How a nanobody loop meets a small domain: reading the changes one at a time

The target is a DUF4358 domain-containing protein from Paenibacillus: MYDLGTEQVEDFLVYTASSNVRADEIVVIKVKDESQIDSVKASIARRIDAQAVKFKDYRPDEYALLEKHVLKVKSHYVLFAVSADAEQIEKAFDEALK
The binder is a nanobody, and residues in both chains are numbered sequentially from the first one shown: EVQLVESGGGLVQPGGSLRLSCTTSTSLFRFYVLGWYRQAPGKQRELVASIYYSGRTEYADSMKGRFTISRDNARNTVFLEMNNLTTEDTAVYYCNARFLLSSRDAEEYWGQGTQVTVSS

Modelled complex:
């Protein structure tokens, strides 16, 4: 799903929908060094492109969720969230990093 | 996969105190809502206390004032301080971790539990 090695990532969490017809996904990645942030963002961009191909013409509502994703970098952490609750998830991410 | 390990349970007399600890295997600990639940024999598992990312706490009504939940993000540990224990507090106590709030079922993790027995 994500092409990231142990040299780049200290820890991560990925939640995906149990159904292939839903776009919901929540990802938090802790990188080992801030220089790895661009590589992680590139992997996320590839994931977004793959999901866009999957949903664009067949699941318009899921494609809309994907388009409204949150991608946020703070310190050594990257948040990527595709959810109806993405704003609430972003707030929780910010609060956890205060 | 997040692993939760409880410790600190044991036998204590009524009126006594115990401190439970739960340590996690993840360095993403700060993104979890942590909780303590308990289950007495023949009863359903019930919430004791929760602590959020911000440090905000919630307690079941019957525990308020006697129990204190706290978290140490640097040590990936959540604590439950239990005071003025009675025989009604006898139960297996479980640590719970829930990752970031969402409209879908977020991943939820449970420890194996630690026995607390209050007996004279």
């Amino acid at each position: 799903m994500y092409d990231l090695g142990t040299e780049q990532v200290e820890d991560f969490l990925v939640y995906t929908a149990s159904s292939n017809v839903r776009a919901d996904e929540i990802v938090v990645i802790k990188v080992k060094d801030e220089s790895q942030i661009d590589s992680v963002k590139a992997s996320i961009a590839r994931r977004i492109d793959a999901q866009a191909v999957k949903f664009k013409d067949y699941r318009p509502d899921e494609y809309a969720l994907l388009e409204k994703h949150v991608l946020k970098v703070k310190s050594h952490y990257v948040l990527f969230a595709v959810s109806a609750d993405a704003e609430q998830i972003e707030k929780a991410f910010d609060e956890a990093l205060k | 996969e997040v692993q939760l390990v409880e410790s600190g349970g044991g036998l204590v007399q009524p009126g006594g105190s115990l401190r439970l600890s739960c340590t996690t295997s993840t360095s993403l600990f700060r993104f979890y809502v942590l909780g303590w639940y308990r289950q007495a024999p023949g009863k359903q598992r019930e919430l004791v206390a929760s602590i959020y990312y911000s440090g905000r706490t919630e307690y079941a009504d019957s525990m308020k004032g006697r129990f204190t939940i706290s978290r140490d993000n640097a040590r990936n540990t959540v604590f439950l301080e239990m005071n003025n224990l009675t025989t009604e507090d006898t139960a297996v106590y479980y640590c719970n971790a829930r990752f970031l709030l969402s409209s879908r079922d977020a991943e939820e993790y449970w420890g194996q539990g630690t026995q607390v027995t209050v007996s004279s």
Every structure and every binding effect discussed here comes from computation; none has been measured.

What happens if S103, in the nanobody's CDR3 loop, becomes proline? In the parent sequence, S103 hydrogen-bonds to the target's D85 through both its backbone and its side chain. S103P takes away the hydroxyl that makes the side-chain bond. Predicted binding is unchanged, and the parent sequence stays as it is. The model does not place P103 with any certainty, so its new contacts can't be read. The likely inference is that the bonds to D85 contribute little here.

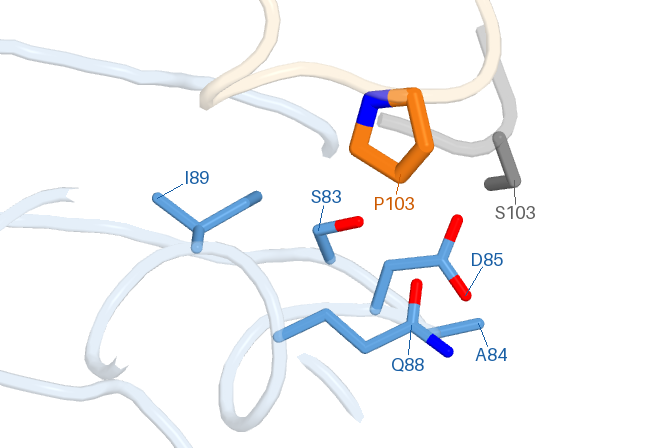
S103P laid onto the earlier design's pose, near the target's S83, A84, D85, Q88 and I89, with the old side chain gray, the new one orange and target residues blue. In every panel, a dashed line is a polar contact in that particular model; some don't hold up in repeat predictions, and the text doesn't count them.

Now move along CDR3 to E107, which lies against Y15 on a strand of the target. What should we expect from E107F, which swaps a charged side chain for an aromatic one? Predicted binding is improved, and F107 enters the parent sequence. The new ring touches L13, Y15 and I26. A probable reason is that this patch is largely hydrophobic, and a phenyl ring suits it better than a carboxylate does.

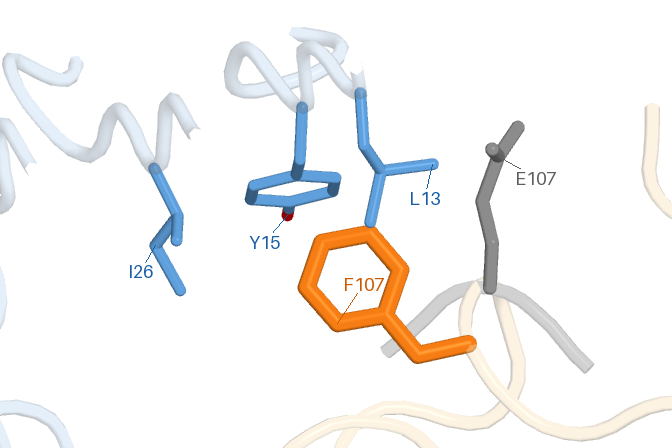
E107F beside the target's L13, Y15 and I26.

Can CDR1 take two larger rings at once? This round joins S27H to R30F. S27 hydrogen-bonds to the target's D11 through backbone and side chain, while R30 only grazes Y77, A96 and L97. The answer is a large predicted loss, and both changes are dropped. Neither new side chain settles into a reliable position in the model. Perhaps the bulk of the rings disturbs the loop, but the two changes came together, so neither can be blamed alone.

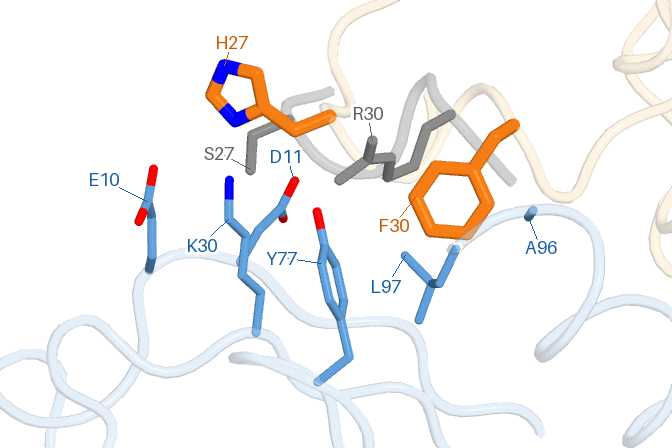
R30F and S27H, with the target's E10, D11, K30, Y77, A96 and L97.

Suppose S27 becomes aspartate instead, and F99 in CDR3 becomes isoleucine in the same round. S27 still bonds to D11, and F99 lies against L13 and V28 on the target's strands. What do S27D and F99I do together? Predicted binding is reduced, so the parent sequence is kept. D27 retains a backbone hydrogen bond to D11 but now sits near two like charges, E10 and D11. I99 keeps L13 and loses V28, while D105 of the binder gains a salt bridge with the target's R22. Charge repulsion at position 27 may contribute, though the round cannot separate it from the smaller side chain at position 99.

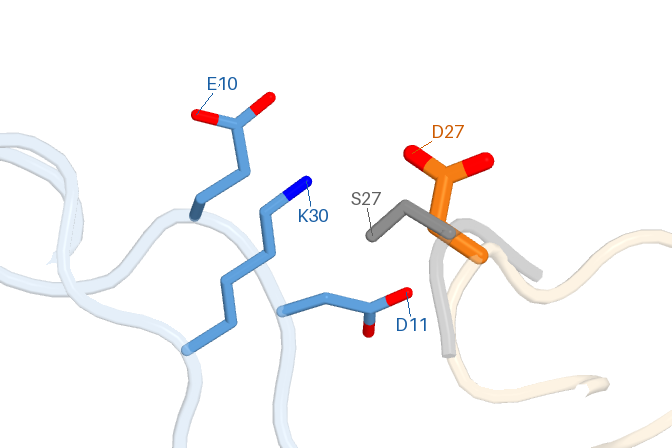
S27D near the target's E10, D11 and K30.

How much does the exact shape of a hydrophobic side chain matter? L28I and L100P are tried together. L28, in CDR1, covers D11, F12, L13 and Y77; L100, in CDR3, rests on A92 of a target helix. Predicted binding is unchanged, and neither change is carried forward. I28 keeps D11, F12 and L13 but gives up Y77, and P100 has only slight contact with I26, I89 and A92. Elsewhere, R30 gains a hydrogen bond to the backbone of A96, F99 reaches I26, and R104 lies along R22. These gains may offset the losses, but the pair hides what each change does.

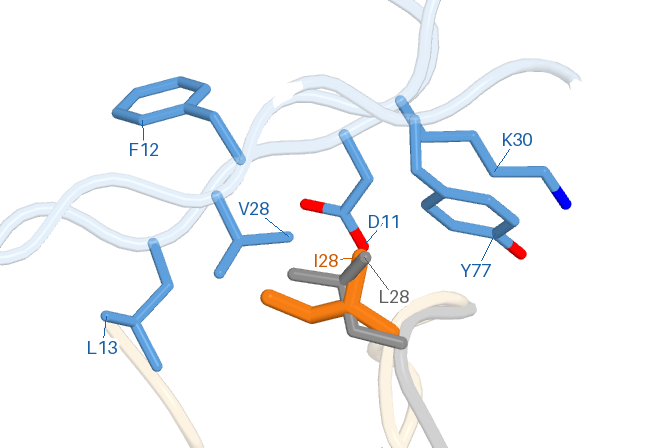
L28I with the target's D11, F12, L13, V28, K30 and Y77.

Turn to CDR2, where S54 makes only faint contact with E95, on a target helix. Is S54N, with its longer polar side chain, a better partner? It does form a hydrogen bond to E95, and R30 bonds to the backbone of A96, yet predicted binding is unchanged. The parent sequence keeps S54. One more polar bond, it seems, need not add much.

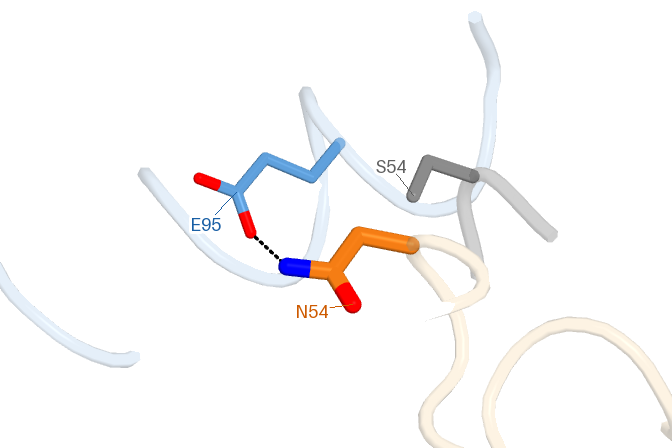
S54N facing the target's E95.

What if the next-door tyrosine shrinks? R30K keeps the positive charge in CDR1, while Y53N trims CDR2. R30 skims Y77, A96 and L97; Y53 covers A92, E95 and A96 on the helix. Together they bring a predicted loss, and both are set aside. K30 has the same light contacts as R30, but N53 keeps only A96. The smaller side chain at position 53 probably covers too little of the helix, though a contribution from K30 can't be excluded.

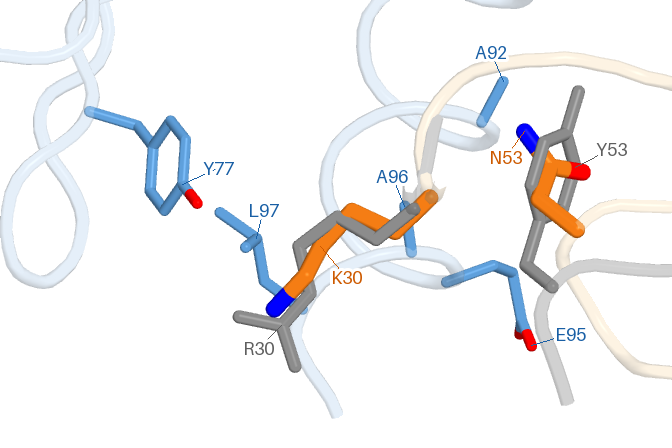
Y53N and R30K near the target's Y77, A92, E95, A96 and L97.

Would a different ring at that position serve as well? Y53H replaces the tyrosine that lies across A92, E95 and A96. Predicted binding is unchanged, so Y53 remains. H53 touches the same three residues, and L101 in CDR3 now reaches A92. A natural inference is that the smaller, still aromatic histidine covers enough of the helix to stand in for tyrosine.

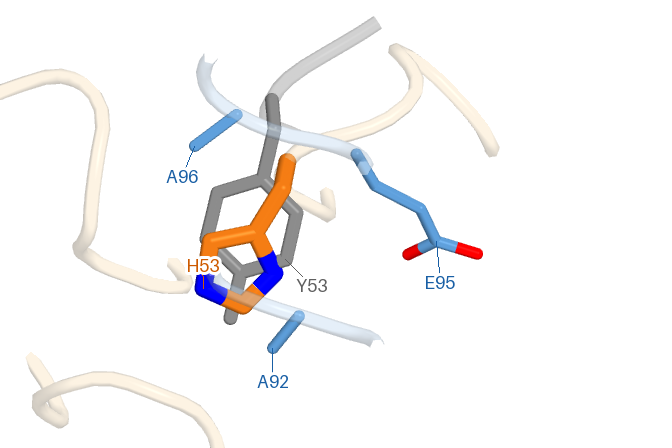
Y53H over the target's A92, E95 and A96.

L100P appeared earlier with a partner. What does it do alone, given that L100 lies on A92? This time predicted binding is reduced, and L100 stays. P100 has no lasting contact with the target, which suggests that the leucine's hydrophobic reach is worth keeping. Why the loss did not show beside L28I is not clear from the contacts.

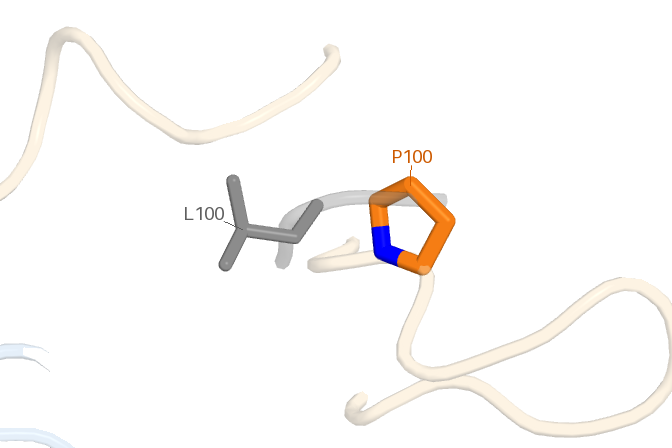
L100P with the old binder laid onto the new pose, where no target residue is close enough to be drawn.

If an aromatic ring is good at position 99, is a larger one better? F99W tests it where F99 meets L13 and V28. There is a predicted loss, and the parent sequence keeps F99. Yet W99 touches L13, I26 and V28, one residue more than before. Contact alone therefore does not explain the result; the extra bulk may fit poorly.

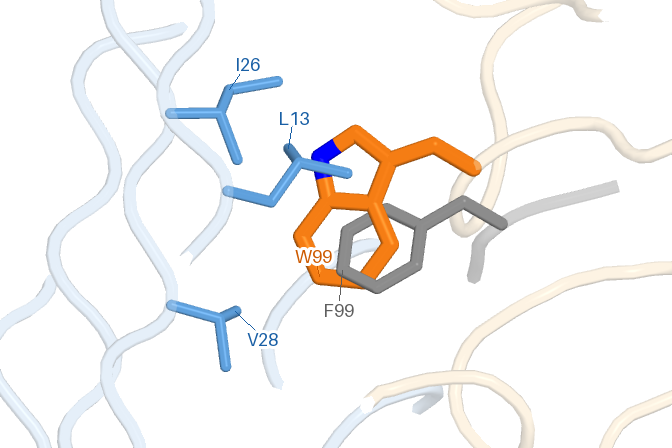
F99W against the target's L13, I26 and V28.

F31, in CDR1, covers V28, Y77, F93, A96 and L97. Can F31L do the job without a ring? Predicted binding is unchanged, and the parent sequence is retained. L31 touches only Y77 and L97, while R30 gains a hydrogen bond to the backbone of A96. Leucine is still hydrophobic, which may be enough here, perhaps with help from that bond.

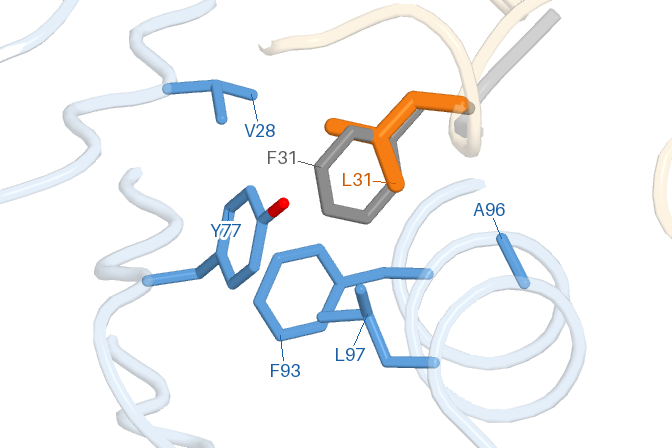
F31L among the target's V28, Y77, F93, A96 and L97.

Then surely F31I, with a side chain of the same size as leucine's, behaves the same way? The phenylalanine it replaces has the broad contacts just described. But here predicted binding is reduced, and F31 stays. The model finds no dependable placement for I31. Since leucine and isoleucine are similarly hydrophobic, side-chain shape is the likelier difference, though the contacts cannot confirm it.

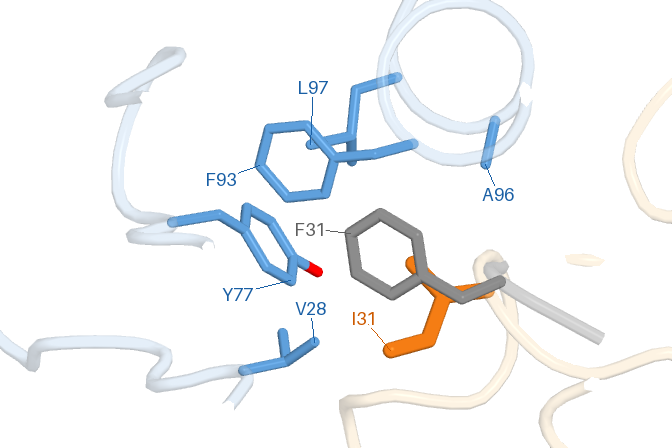
F31I among the target's V28, Y77, F93, A96 and L97.

Return to F107, which now touches L13, Y15 and I26. Does adding a hydroxyl, as F107Y does, help or hurt? Neither: predicted binding holds level, and F107 is kept. Y107 touches only Y15. The aromatic ring is common to both versions, and may be what matters most.

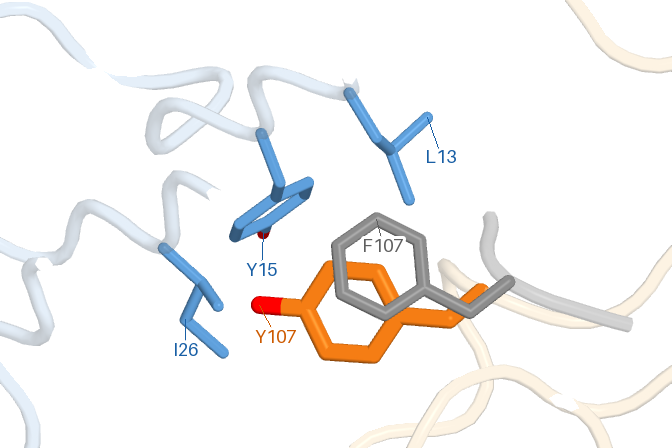
F107Y near the target's L13, Y15 and I26.

Two familiar changes now come together, S54N and S103P. In the current parent sequence S54 just brushes E95, and S103 just brushes D85. What does the pair do? It gives a large predicted gain, and both changes join the parent sequence. P103 now rests against Y15, while N54 has no lasting contact. Around them, S27's side-chain hydrogen bond shifts from D11 to E10, Y53 gains a hydrogen bond to E95, and L28 leaves L13. S54N alone was neutral beside F107, so P103, a compact nonpolar residue against an aromatic one, may matter more. No round tests it alone beside F107, so the credit stays with the pair.

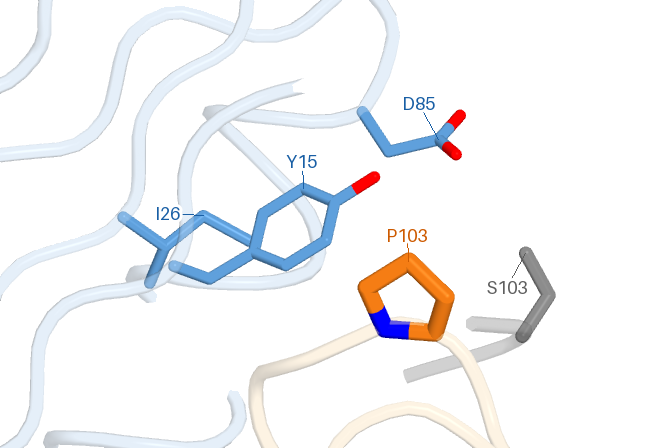
S103P near the target's Y15, I26 and D85.

L28 now touches D11, F12 and Y77. Would L28Y, which brings both a ring and a hydroxyl, hold on better? Predicted binding is reduced, and L28 is kept. Y28 gains plenty: side-chain hydrogen bonds to the backbone of D11, F12 and V28, and contact with D11, L13, V28 and Y77. But T26 loses its hydrogen bond to D11, and S27 exchanges its bond to E10 for one to D11. Probably the larger side chain disturbs its neighbors.

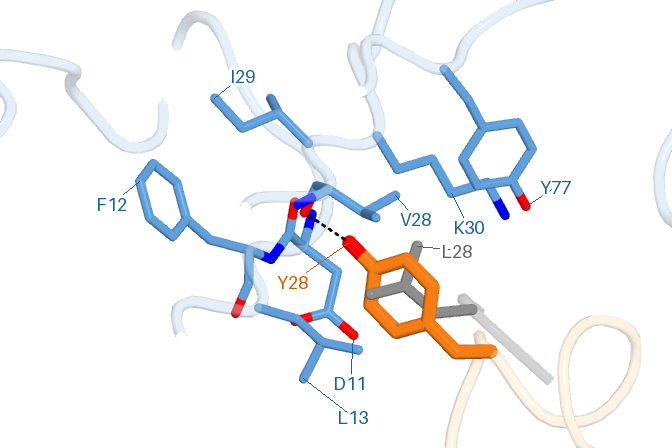
L28Y with the target's D11, F12, L13, V28, I29, K30 and Y77.

Y53 touches A92, E95 and A96 and hydrogen-bonds to E95. Since E95 is acidic, why not offer it a positive charge with Y53R? The salt bridge does form, yet the predicted loss is large, and Y53 stays. R53 still touches A92 and A96, and N54 meets E95, but S27 loses E10 and L100 loses A92. One reading is that a salt bridge does not repay the loss of an aromatic ring and those neighboring contacts.

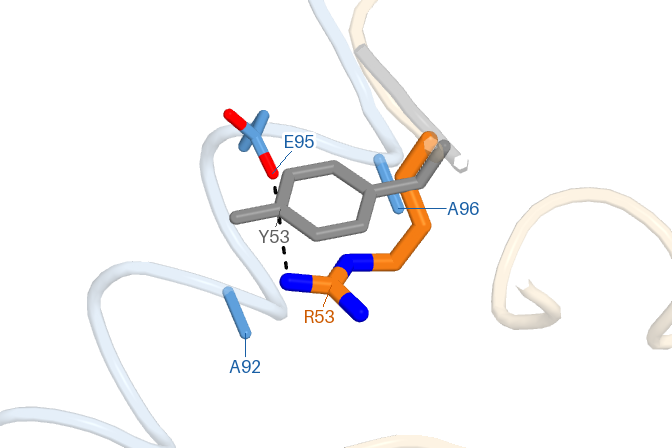
Y53R near the target's A92, E95 and A96.

And Y53H, neutral earlier, now that N54 and P103 are in place? The tyrosine's contacts are as in the previous round. Predicted binding is improved, and H53 is carried forward. H53 keeps every one of those contacts, including the hydrogen bond to E95, so the contacts do not explain the gain. The same change can evidently score differently in a different setting.

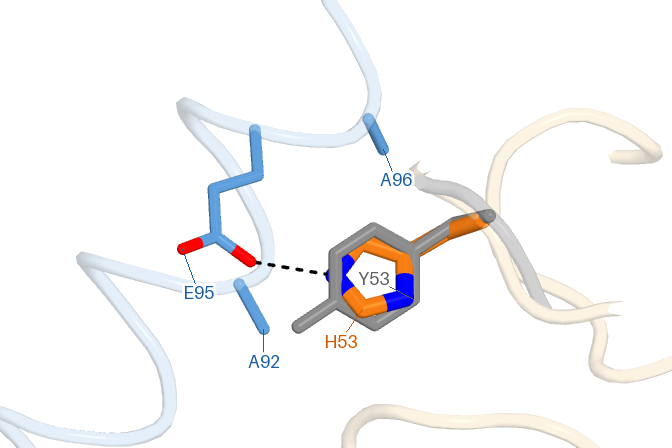
Y53H over the target's A92, E95 and A96.

What about more aromatic bulk in two loops, T26Y with F99W? T26 hydrogen-bonds to D11, and F99 lies on L13 and V28. The pair brings a large predicted loss, and neither change is kept. Y26 touches D11 and bonds to the backbone of F12, W99 keeps both its partners, and L28 gains L13 and V28. Against that, S27 loses E10 and L100 loses A92. Added bulk may be shifting the loops, but the shares of the two changes remain unknown.

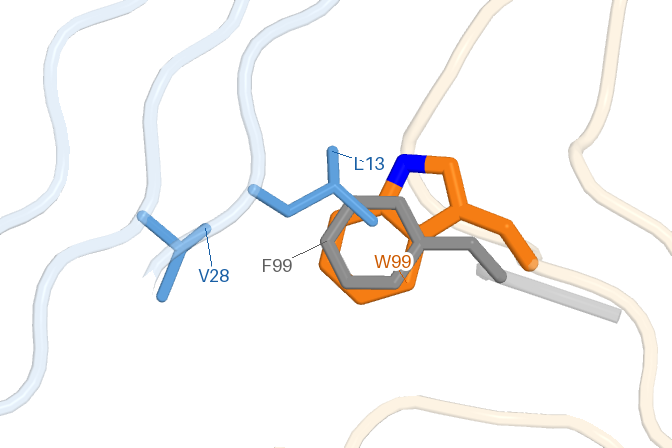
F99W against the target's L13 and V28.

Finally, is S27's side-chain hydrogen bond to E10 essential? S27N tests a residue that also touches E10 and D11 and makes a backbone bond to D11. Predicted binding is unchanged, so S27 stays. N27 loses the bond to E10 but keeps the rest, and L28 regains L13. A small, uncharged polar side chain seems to be enough.

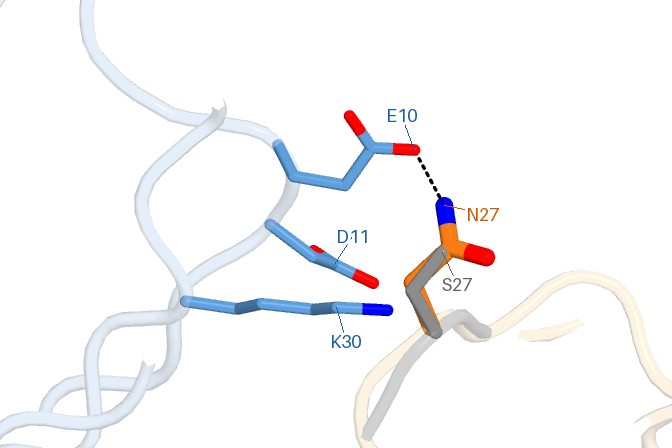
S27N near the target's E10, D11 and K30.

The best design overall is therefore the parent sequence with H53, N54, P103 and F107, a large predicted gain over the starting nanobody: EVQLVESGGGLVQPGGSLRLSCTTSTSLFRFYVLGWYRQAPGKQRELVASIYHNGRTEYADSMKGRFTISRDNARNTVFLEMNNLTTEDTAVYYCNARFLLSPRDAFEYWGQGTQVTVSS

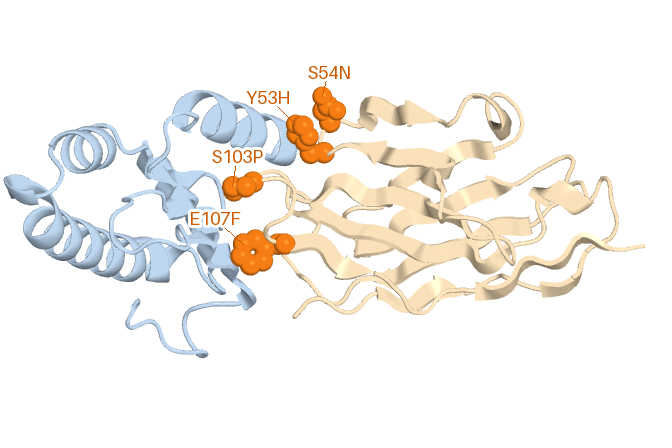
The whole complex, target pale blue and binder pale orange, with the side chains that differ from the start shown as orange spheres.

So what does this target want from a binder? The predictions favor a hydrophobic CDR3 surface against its strands: an aromatic residue at 107, phenylalanine rather than tryptophan at 99, and leucine at 100. P103 belongs with these, though its benefit appears only alongside N54. In CDR1, position 31 wants phenylalanine or leucine, not isoleucine, and position 28 favors leucine over tyrosine. Position 27 suits a small, neutral polar residue beside E10 and D11; aspartate and histidine there appear only in losing pairs, so the warning against them is tentative. The same doubt covers changes to T26 and R30. In CDR2, position 53 favors a ring that can lie on the helix and bond to E95, with histidine the best choice beside N54 and P103. What to avoid is bulk for its own sake, or a salt bridge bought by giving up a ring: new contacts do not guarantee better predicted binding.